Scientist: This site on a STAS domain-containing protein from Streptomyces mixes greasy helical surfaces with polar side chains and exposed backbone. How can a nanobody cover the first while satisfying the rest?

The target is: MELRLIDRSDDLVVAALPDDVDLFTSSDVRAAGERLLDEGCRYLVLAASPDLFIDSSGLTVLLTFWHRLNDTGGALVLAVPDEHLRWRMNILGLDSVLPITVTLDEAVTRAHRLRDTPQRPEQPVRRIRDAEGA

The starting nanobody is: EVQLVESGGGLVQAGGSLRLSCAASGFTVSTAGMGWYRQAPGKQRVVVASIFRLDFTVYPDSVKGRFTISRDNAKNTVYLQMNSLKPEDTAVYYCAKLPPPELGGYNHWGQGTQVTVSS

Predicted complex (target, then binder):
Amino acid sequence: MELRLIDRSDDLVVAALPDDVDLFTSSDVRAAGERLLDEGCRYLVLAASPDLFIDSSGLTVLLTFWHRLNDTGGALVLAVPDEHLRWRMNILGLDSVLPITVTLDEAVTRAHRLRDTPQRPEQPVRRIRDAEGA
Amino acid sequence: EVQLVESGGGLVQAGGSLRLSCAASGFTVSTAGMGWYRQAPGKQRVVVASIFRLDFTVYPDSVKGRFTISRDNAKNTVYLQMNSLKPEDTAVYYCAKLPPPELGGYNHWGQGTQVTVSS
């Protein structure tokens, strides 16, 4: 099982994760997500079931999607109903870059809000010379 | 104000090693996702390493096993150890502070440091 498409509205896609995203399944999940991104997805909502099993390989896949979406000024939002999984993600600091919600409805609302408040494109950082000139 | 200053780039022969440093100010590196990116001539800037809390790290396949991102919280500095360098690793390398969830798509970048790998 890969990603299951729930809904698509222009460049915003809502999909369900399979029940297992781990060392053995992560390549298929990665390929499916990359197809969505290649097809023009800039805002991706991923729904986890309450029974999702995900290991570090799976978390790496999610962050890989986040990096690609972030590079285009988009976003990844996760709906994660399982409190223990949300706690694990917090401990690892993934919530420092990923919006994580309890319900799918919250995640979809968050994704629409992010799209409706356009993110700036990737910008050059402040130059060393700018810091010295201050 | 966030500032990132990269250093450690240079010319190295294939098979060699370099260690890049990114001195950060205006925030504490332990509180943010941090990354290293590179941009080869005529190509888009792409991620080569990122680091989160408890040293959870992410690498693309092209550098996995050869590159290691790390940080020293006491020095507020992020490192990229690059081993077994290949000519295709030639690029400008940038340190980045990854955006918080509210600001998706907006990294803070350093000025970059050139890495040139000769055959």

Colleague: Every structure and effect on binding here comes from computation rather than measurement. With each chain numbered sequentially, the binder's CDR2 lays F52, L54, F56 and V58 across a patch including target L59, L63, I91 and L92. Binder R53 forms a salt bridge with target D95, while CDR3 covers target W66, N70 and V97.

Scientist: What does G33A/D55S/L103E/Y106W do?

Colleague: Predicted binding is stronger, and this becomes the best design so far. In CDR1, A33 grazes target V97 as well as S96, while binder S55 and E103 have no lasting partners. In CDR3, W106 trades packing on target Q123 for light contact with R120 and P121. These contacts don't explain the gain, and no single mutation can be credited.

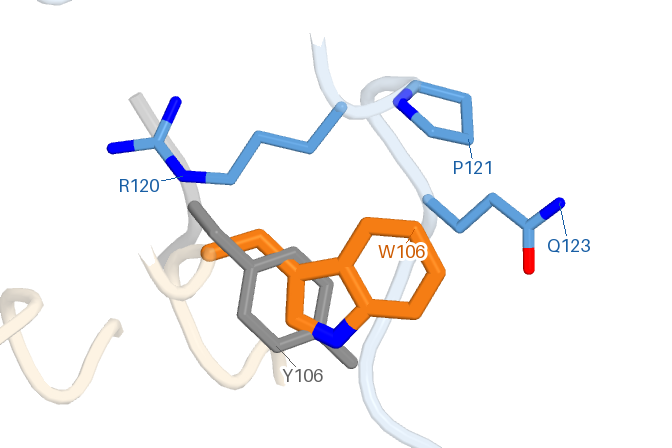
Y106W near target R120, P121 and Q123, with the old side chain gray, the new one orange and target residues blue. The close-ups each come from a single predicted structure, whose polar contacts are dashed; a bond that most other predictions lack is treated as absent in the text.

Scientist: What about L54V on that design?

Colleague: It ranks far lower. Valine still lies against target L92 and adds I91, but neighboring binder R53 loses its packing on L92. Branching close to the backbone may suit this CDR2 turn poorly.

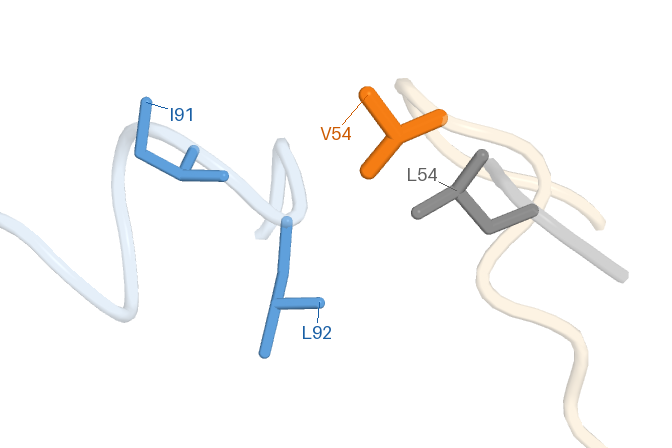
L54V beside target I91 and L92.

Scientist: And F56I/P100Q/E103Q/G104T?

Colleague: The predicted effect is strongly negative, with no reliable placement of the binder. F56 had covered target S56, L59, L63 and L94, whereas the three CDR3 positions made little or no contact. That makes F56I the likeliest cause.

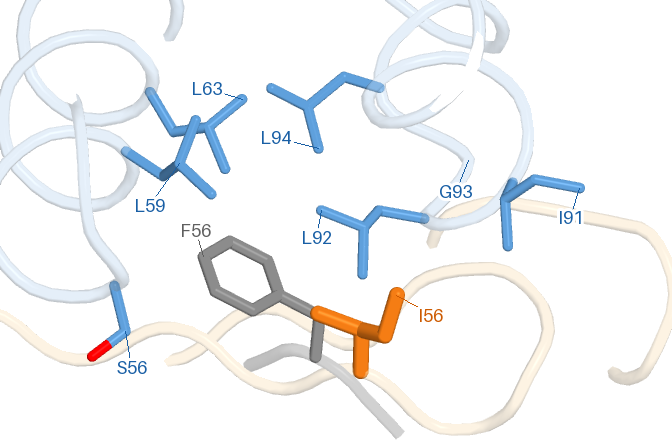
F56I with target S56, L59, L63 and L94.

Scientist: What happens with F56I alone?

Colleague: Predicted binding is again much weaker, and the binding geometry is uncertain. Isoleucine is hydrophobic too, so this leucine-rich patch probably needs the reach and broad face of the ring.

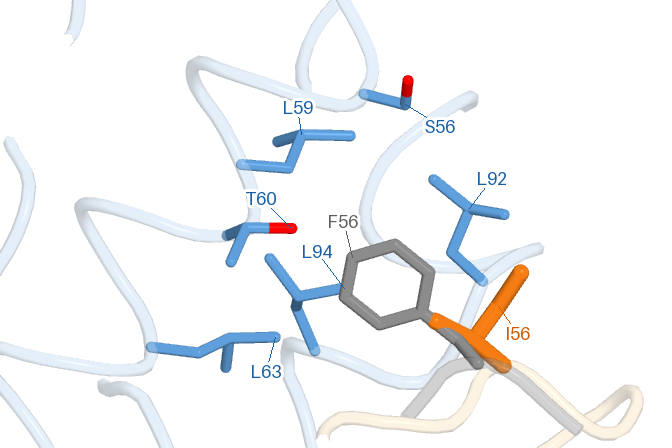
F56I among target S56, L59, T60, L63, L92 and L94.

Scientist: How does S50Q/L54M/P100Y/N107H fare?

Colleague: This mutant ranks far lower. In CDR2, Q50 loses serine's hydrogen bond to target H67, and M54 rests on target I91 instead of L92. Binder Y100 gains packing along target S96 to P99, but the nanobody shifts and its D61 loses a salt bridge to target R30. The losses may outweigh the added surface.

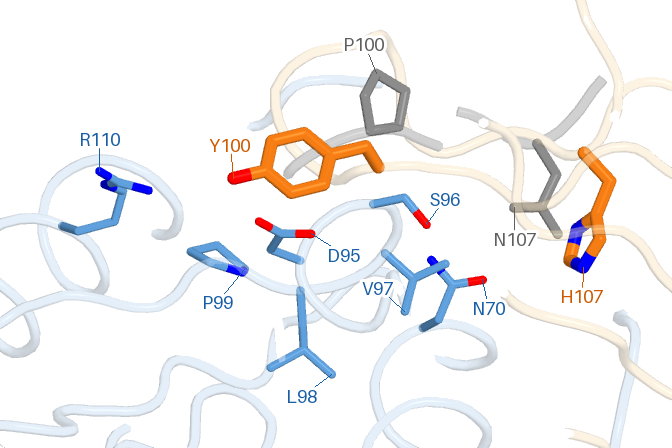
P100Y and N107H near target N70, S96, V97, L98 and P99.

Scientist: What does L54Y do?

Colleague: It is predicted to destabilize the complex greatly. Tyrosine meets target I91 rather than L92, and binder R53 loses both its packing and its backbone hydrogen bond with L92. Since smaller valine also ranks lower, leucine's particular shape seems to matter.

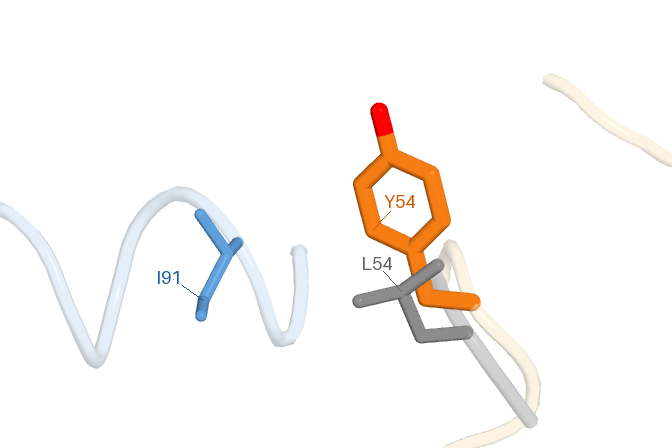
L54Y beside target I91, with the old binder laid onto the new pose.

Scientist: And T57Y/G104W?

Colleague: Predicted binding is much weaker. In CDR2, Y57 only brushes target T60. In CDR3, W104 settles against target G73, G74 and L114, where glycine had offered little. However, the binder shifts and its L98 loses packing on target V97. Either bulky replacement could be responsible.

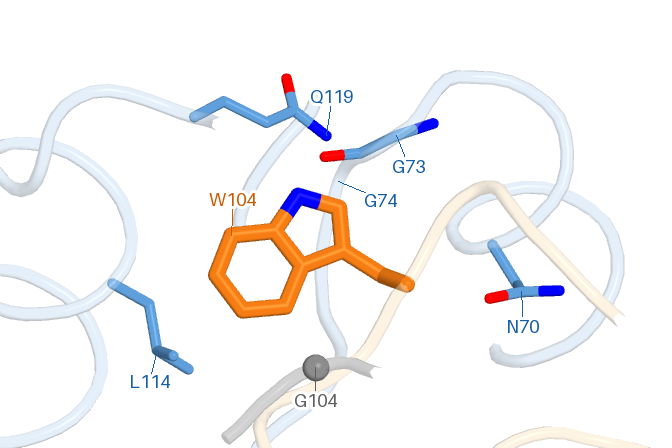
G104W near target G73, G74 and L114, with the old binder laid onto the new pose.

Scientist: What comes of S50P/F56S?

Colleague: The predicted effect is sharply negative, and no dependable pose emerges. Proline lacks the hydroxyl that bonded to target H67, and serine cannot replace a ring against target L59 and L63. Both losses plausibly contribute.

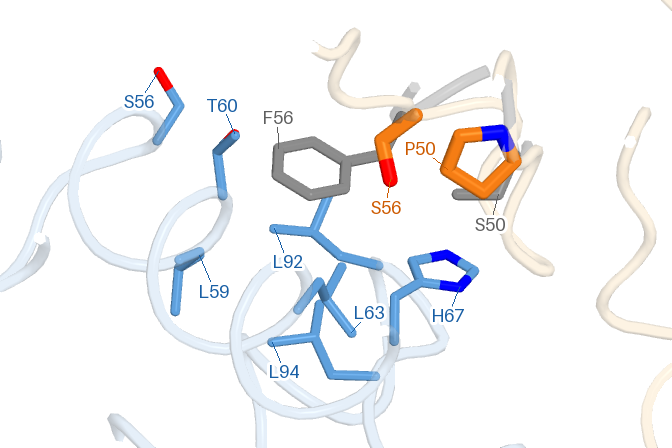
S50P/F56S near target L59, L63 and H67, with the mutant laid onto the earlier design's pose.

Scientist: How about S50T/L54F?

Colleague: It ranks much lower. Threonine keeps a hydroxyl and the bond to target H67. F54 lies on target I91 and G93 instead of L92, the binder shifts, and its R53 loses hydrogen bonds to the backbone of target N90 and L92. The resemblance to L54Y points toward the ring, though it isn't isolated here.

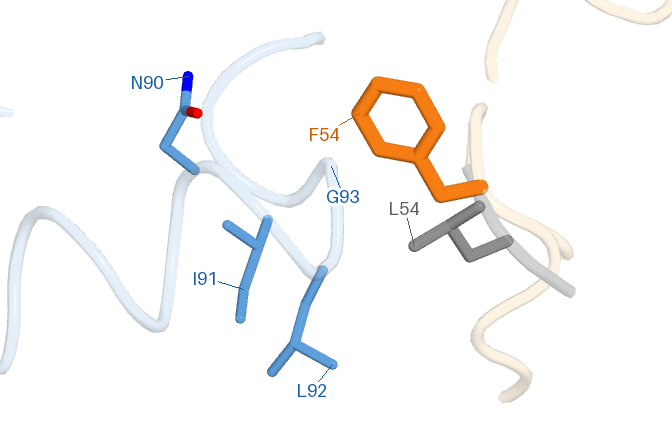
L54F beside target N90 to G93, with the old binder laid onto the new pose.

Scientist: What does E103L/W106Y do?

Colleague: It is predicted to stabilize the complex, and both reversions are carried forward. Y106 hydrogen-bonds to the backbone of target E122 and Q123, where tryptophan made only glancing contacts nearby, and L103 grazes target R120. Binder G105 also regains its backbone bond to target N70. The added polar bonds may explain the gain. Only G33A/D55S now differs from the start, so that pair is favorable in the predictions.

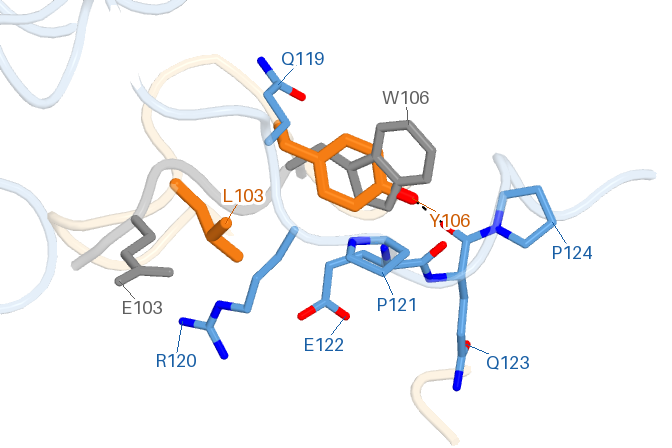
E103L/W106Y along target Q119 to P124.

Scientist: And A33Y/F56V/P99F/L103Q?

Colleague: Predicted binding is far weaker. Y33 gains packing around target W66 and a hydrogen bond to H67, but V56 covers less of the leucine patch, and binder F99 loses proline's close fit on target W66 and N70. The nanobody shifts, and its R53 gives up both bonds to target backbone and the salt bridge to D95. The new contacts apparently cannot compensate.

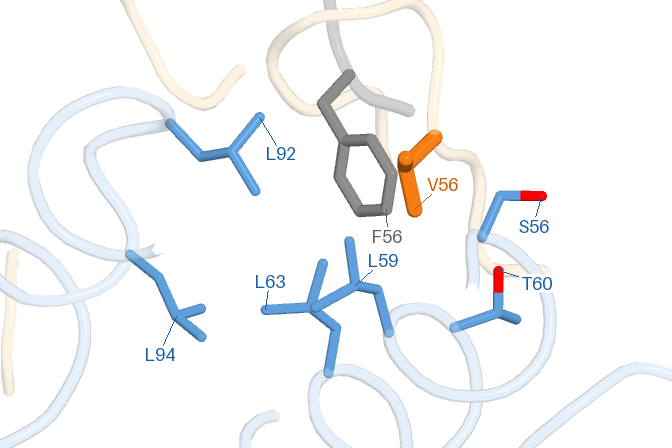
F56V among target S56, L59, T60, L63, L92 and L94.

Scientist: What about G104P?

Colleague: The predicted effect is positive, making this the best design so far. Glycine only skimmed target N70, G73 and G74, whereas proline nestles against A75 and L114, although binder F56 loses packing on target L94. The compact ring adds nonpolar contact and may also stiffen CDR3 in a useful shape.

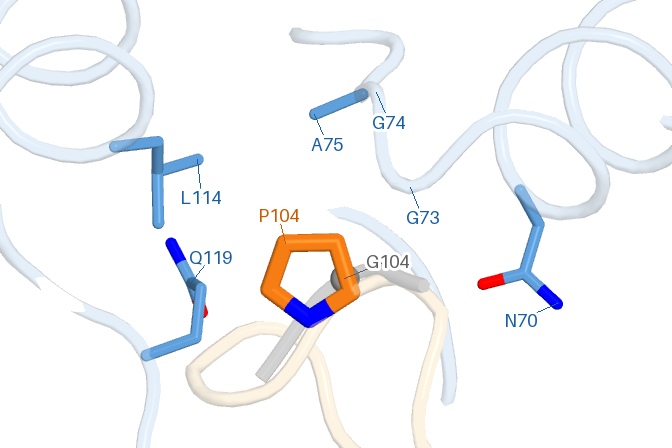
G104P near target N70, G73, G74, A75 and L114.

Scientist: How does Y106F compare?

Colleague: Predicted binding is essentially unchanged, so tyrosine stays. In the best design so far, Y106 bonds to the backbone of target Q119 and leans on R120. Phenylalanine loses that bond but packs against both R120 and P121, suggesting that the hydroxyl is dispensable.

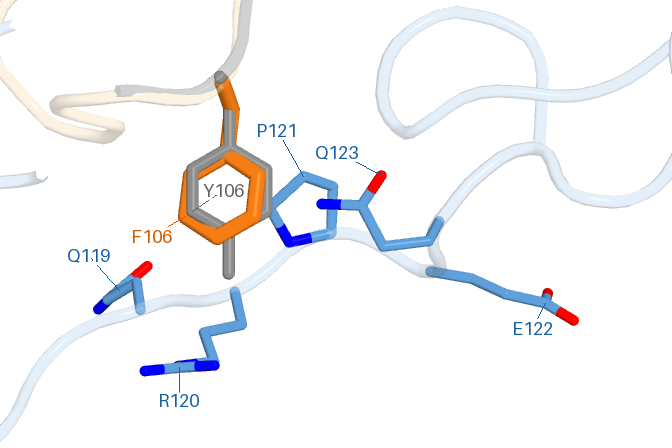
Y106F along target Q119 to Q123.

Scientist: And A33L/R53S/T57N/V58L?

Colleague: This mutant ranks far lower, and it docks differently. R53 had tied CDR2 to target N90, L92 and D95, whereas S53 merely grazes T60. Binder L58 keeps target L63 but swaps T60 for L94. Losing arginine's reach and charge is a plausible cause, though four mutations come together.

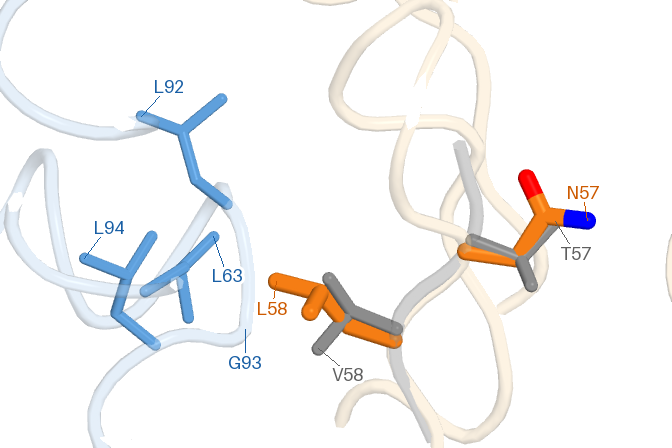
T57N and V58L near target L63, L92, G93 and L94, with the old binder laid onto the new pose.

Scientist: What does T57S/H108R do?

Colleague: The predicted effect is about neutral, and neither mutation is kept. S57 gives up a faint contact with target T60, while R108 in CDR3 gains faint ones with target Q123 and R126. Both positions appear peripheral.

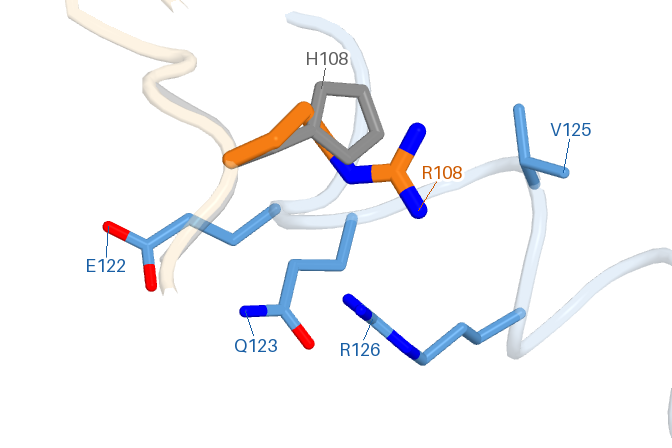
H108R near target E122, Q123, V125 and R126.

Scientist: How about L54I/F56G/P100E/H108D?

Colleague: It is predicted to destabilize the complex severely. I54 retains target I91 and L92, but glycine abandons the ring's contacts with target S56, L59 and L63. The new CDR3 acids find no salt bridges, and binder D61 loses its own with target R30. Removing the ring probably matters most, given the other mutations at that position.

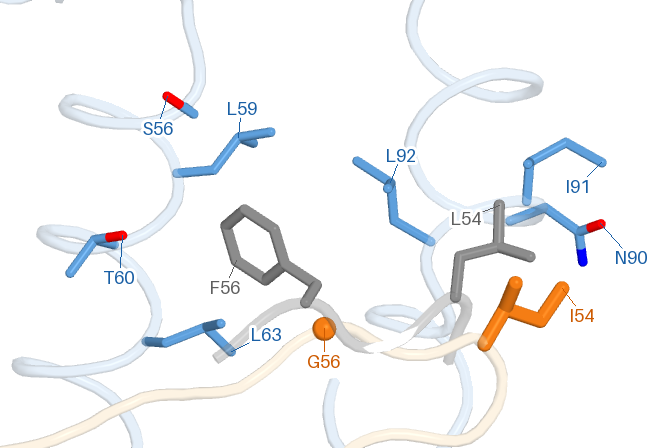
L54I and F56G near target S56, L59, L63, I91 and L92.

Scientist: Which design ranks highest overall?

Colleague: The one carrying G33A/D55S/G104P, whose predicted binding is much stronger than the start's, with a confidently modelled interface.

Its sequence is: EVQLVESGGGLVQAGGSLRLSCAASGFTVSTAAMGWYRQAPGKQRVVVASIFRLSFTVYPDSVKGRFTISRDNAKNTVYLQMNSLKPEDTAVYYCAKLPPPELPGYNHWGQGTQVTVSS

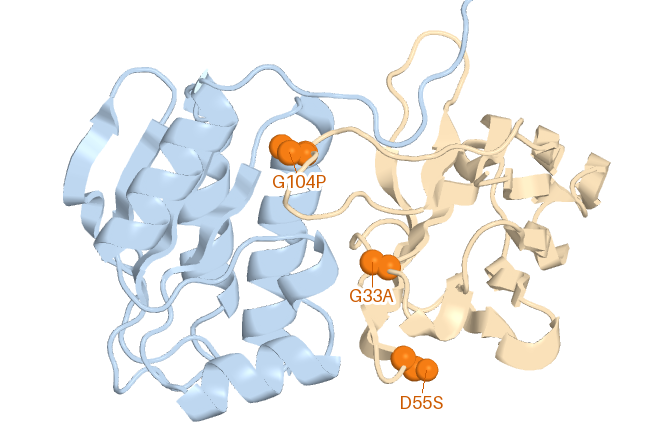
The whole final complex, with the target pale blue, the binder pale orange and the G33A/D55S/G104P side chains as orange spheres.

Scientist: So what does this target want from a binder?

Colleague: The predictions favor a closely fitted CDR2: phenylalanine at 56 against target L59 and L63, leucine at 54 against I91 and L92, and arginine at 53 engaging target D95 and nearby backbone. Binder F52 and V58 extend the nonpolar cover, and a small hydroxyl side chain at 50 meets target H67.

In CDR3, they favor keeping binder L98, P99 and P101 for packing, G105 and N107 for bonds to target N70, and proline at 104 against target A75 and L114. Tyrosine or phenylalanine serves at binder 106, and A33 with S55 is favored as a pair.

They argue against shrinking binder F56 or reshaping L54, even conservatively, and against adding bulk that gains new contacts while displacing established ones.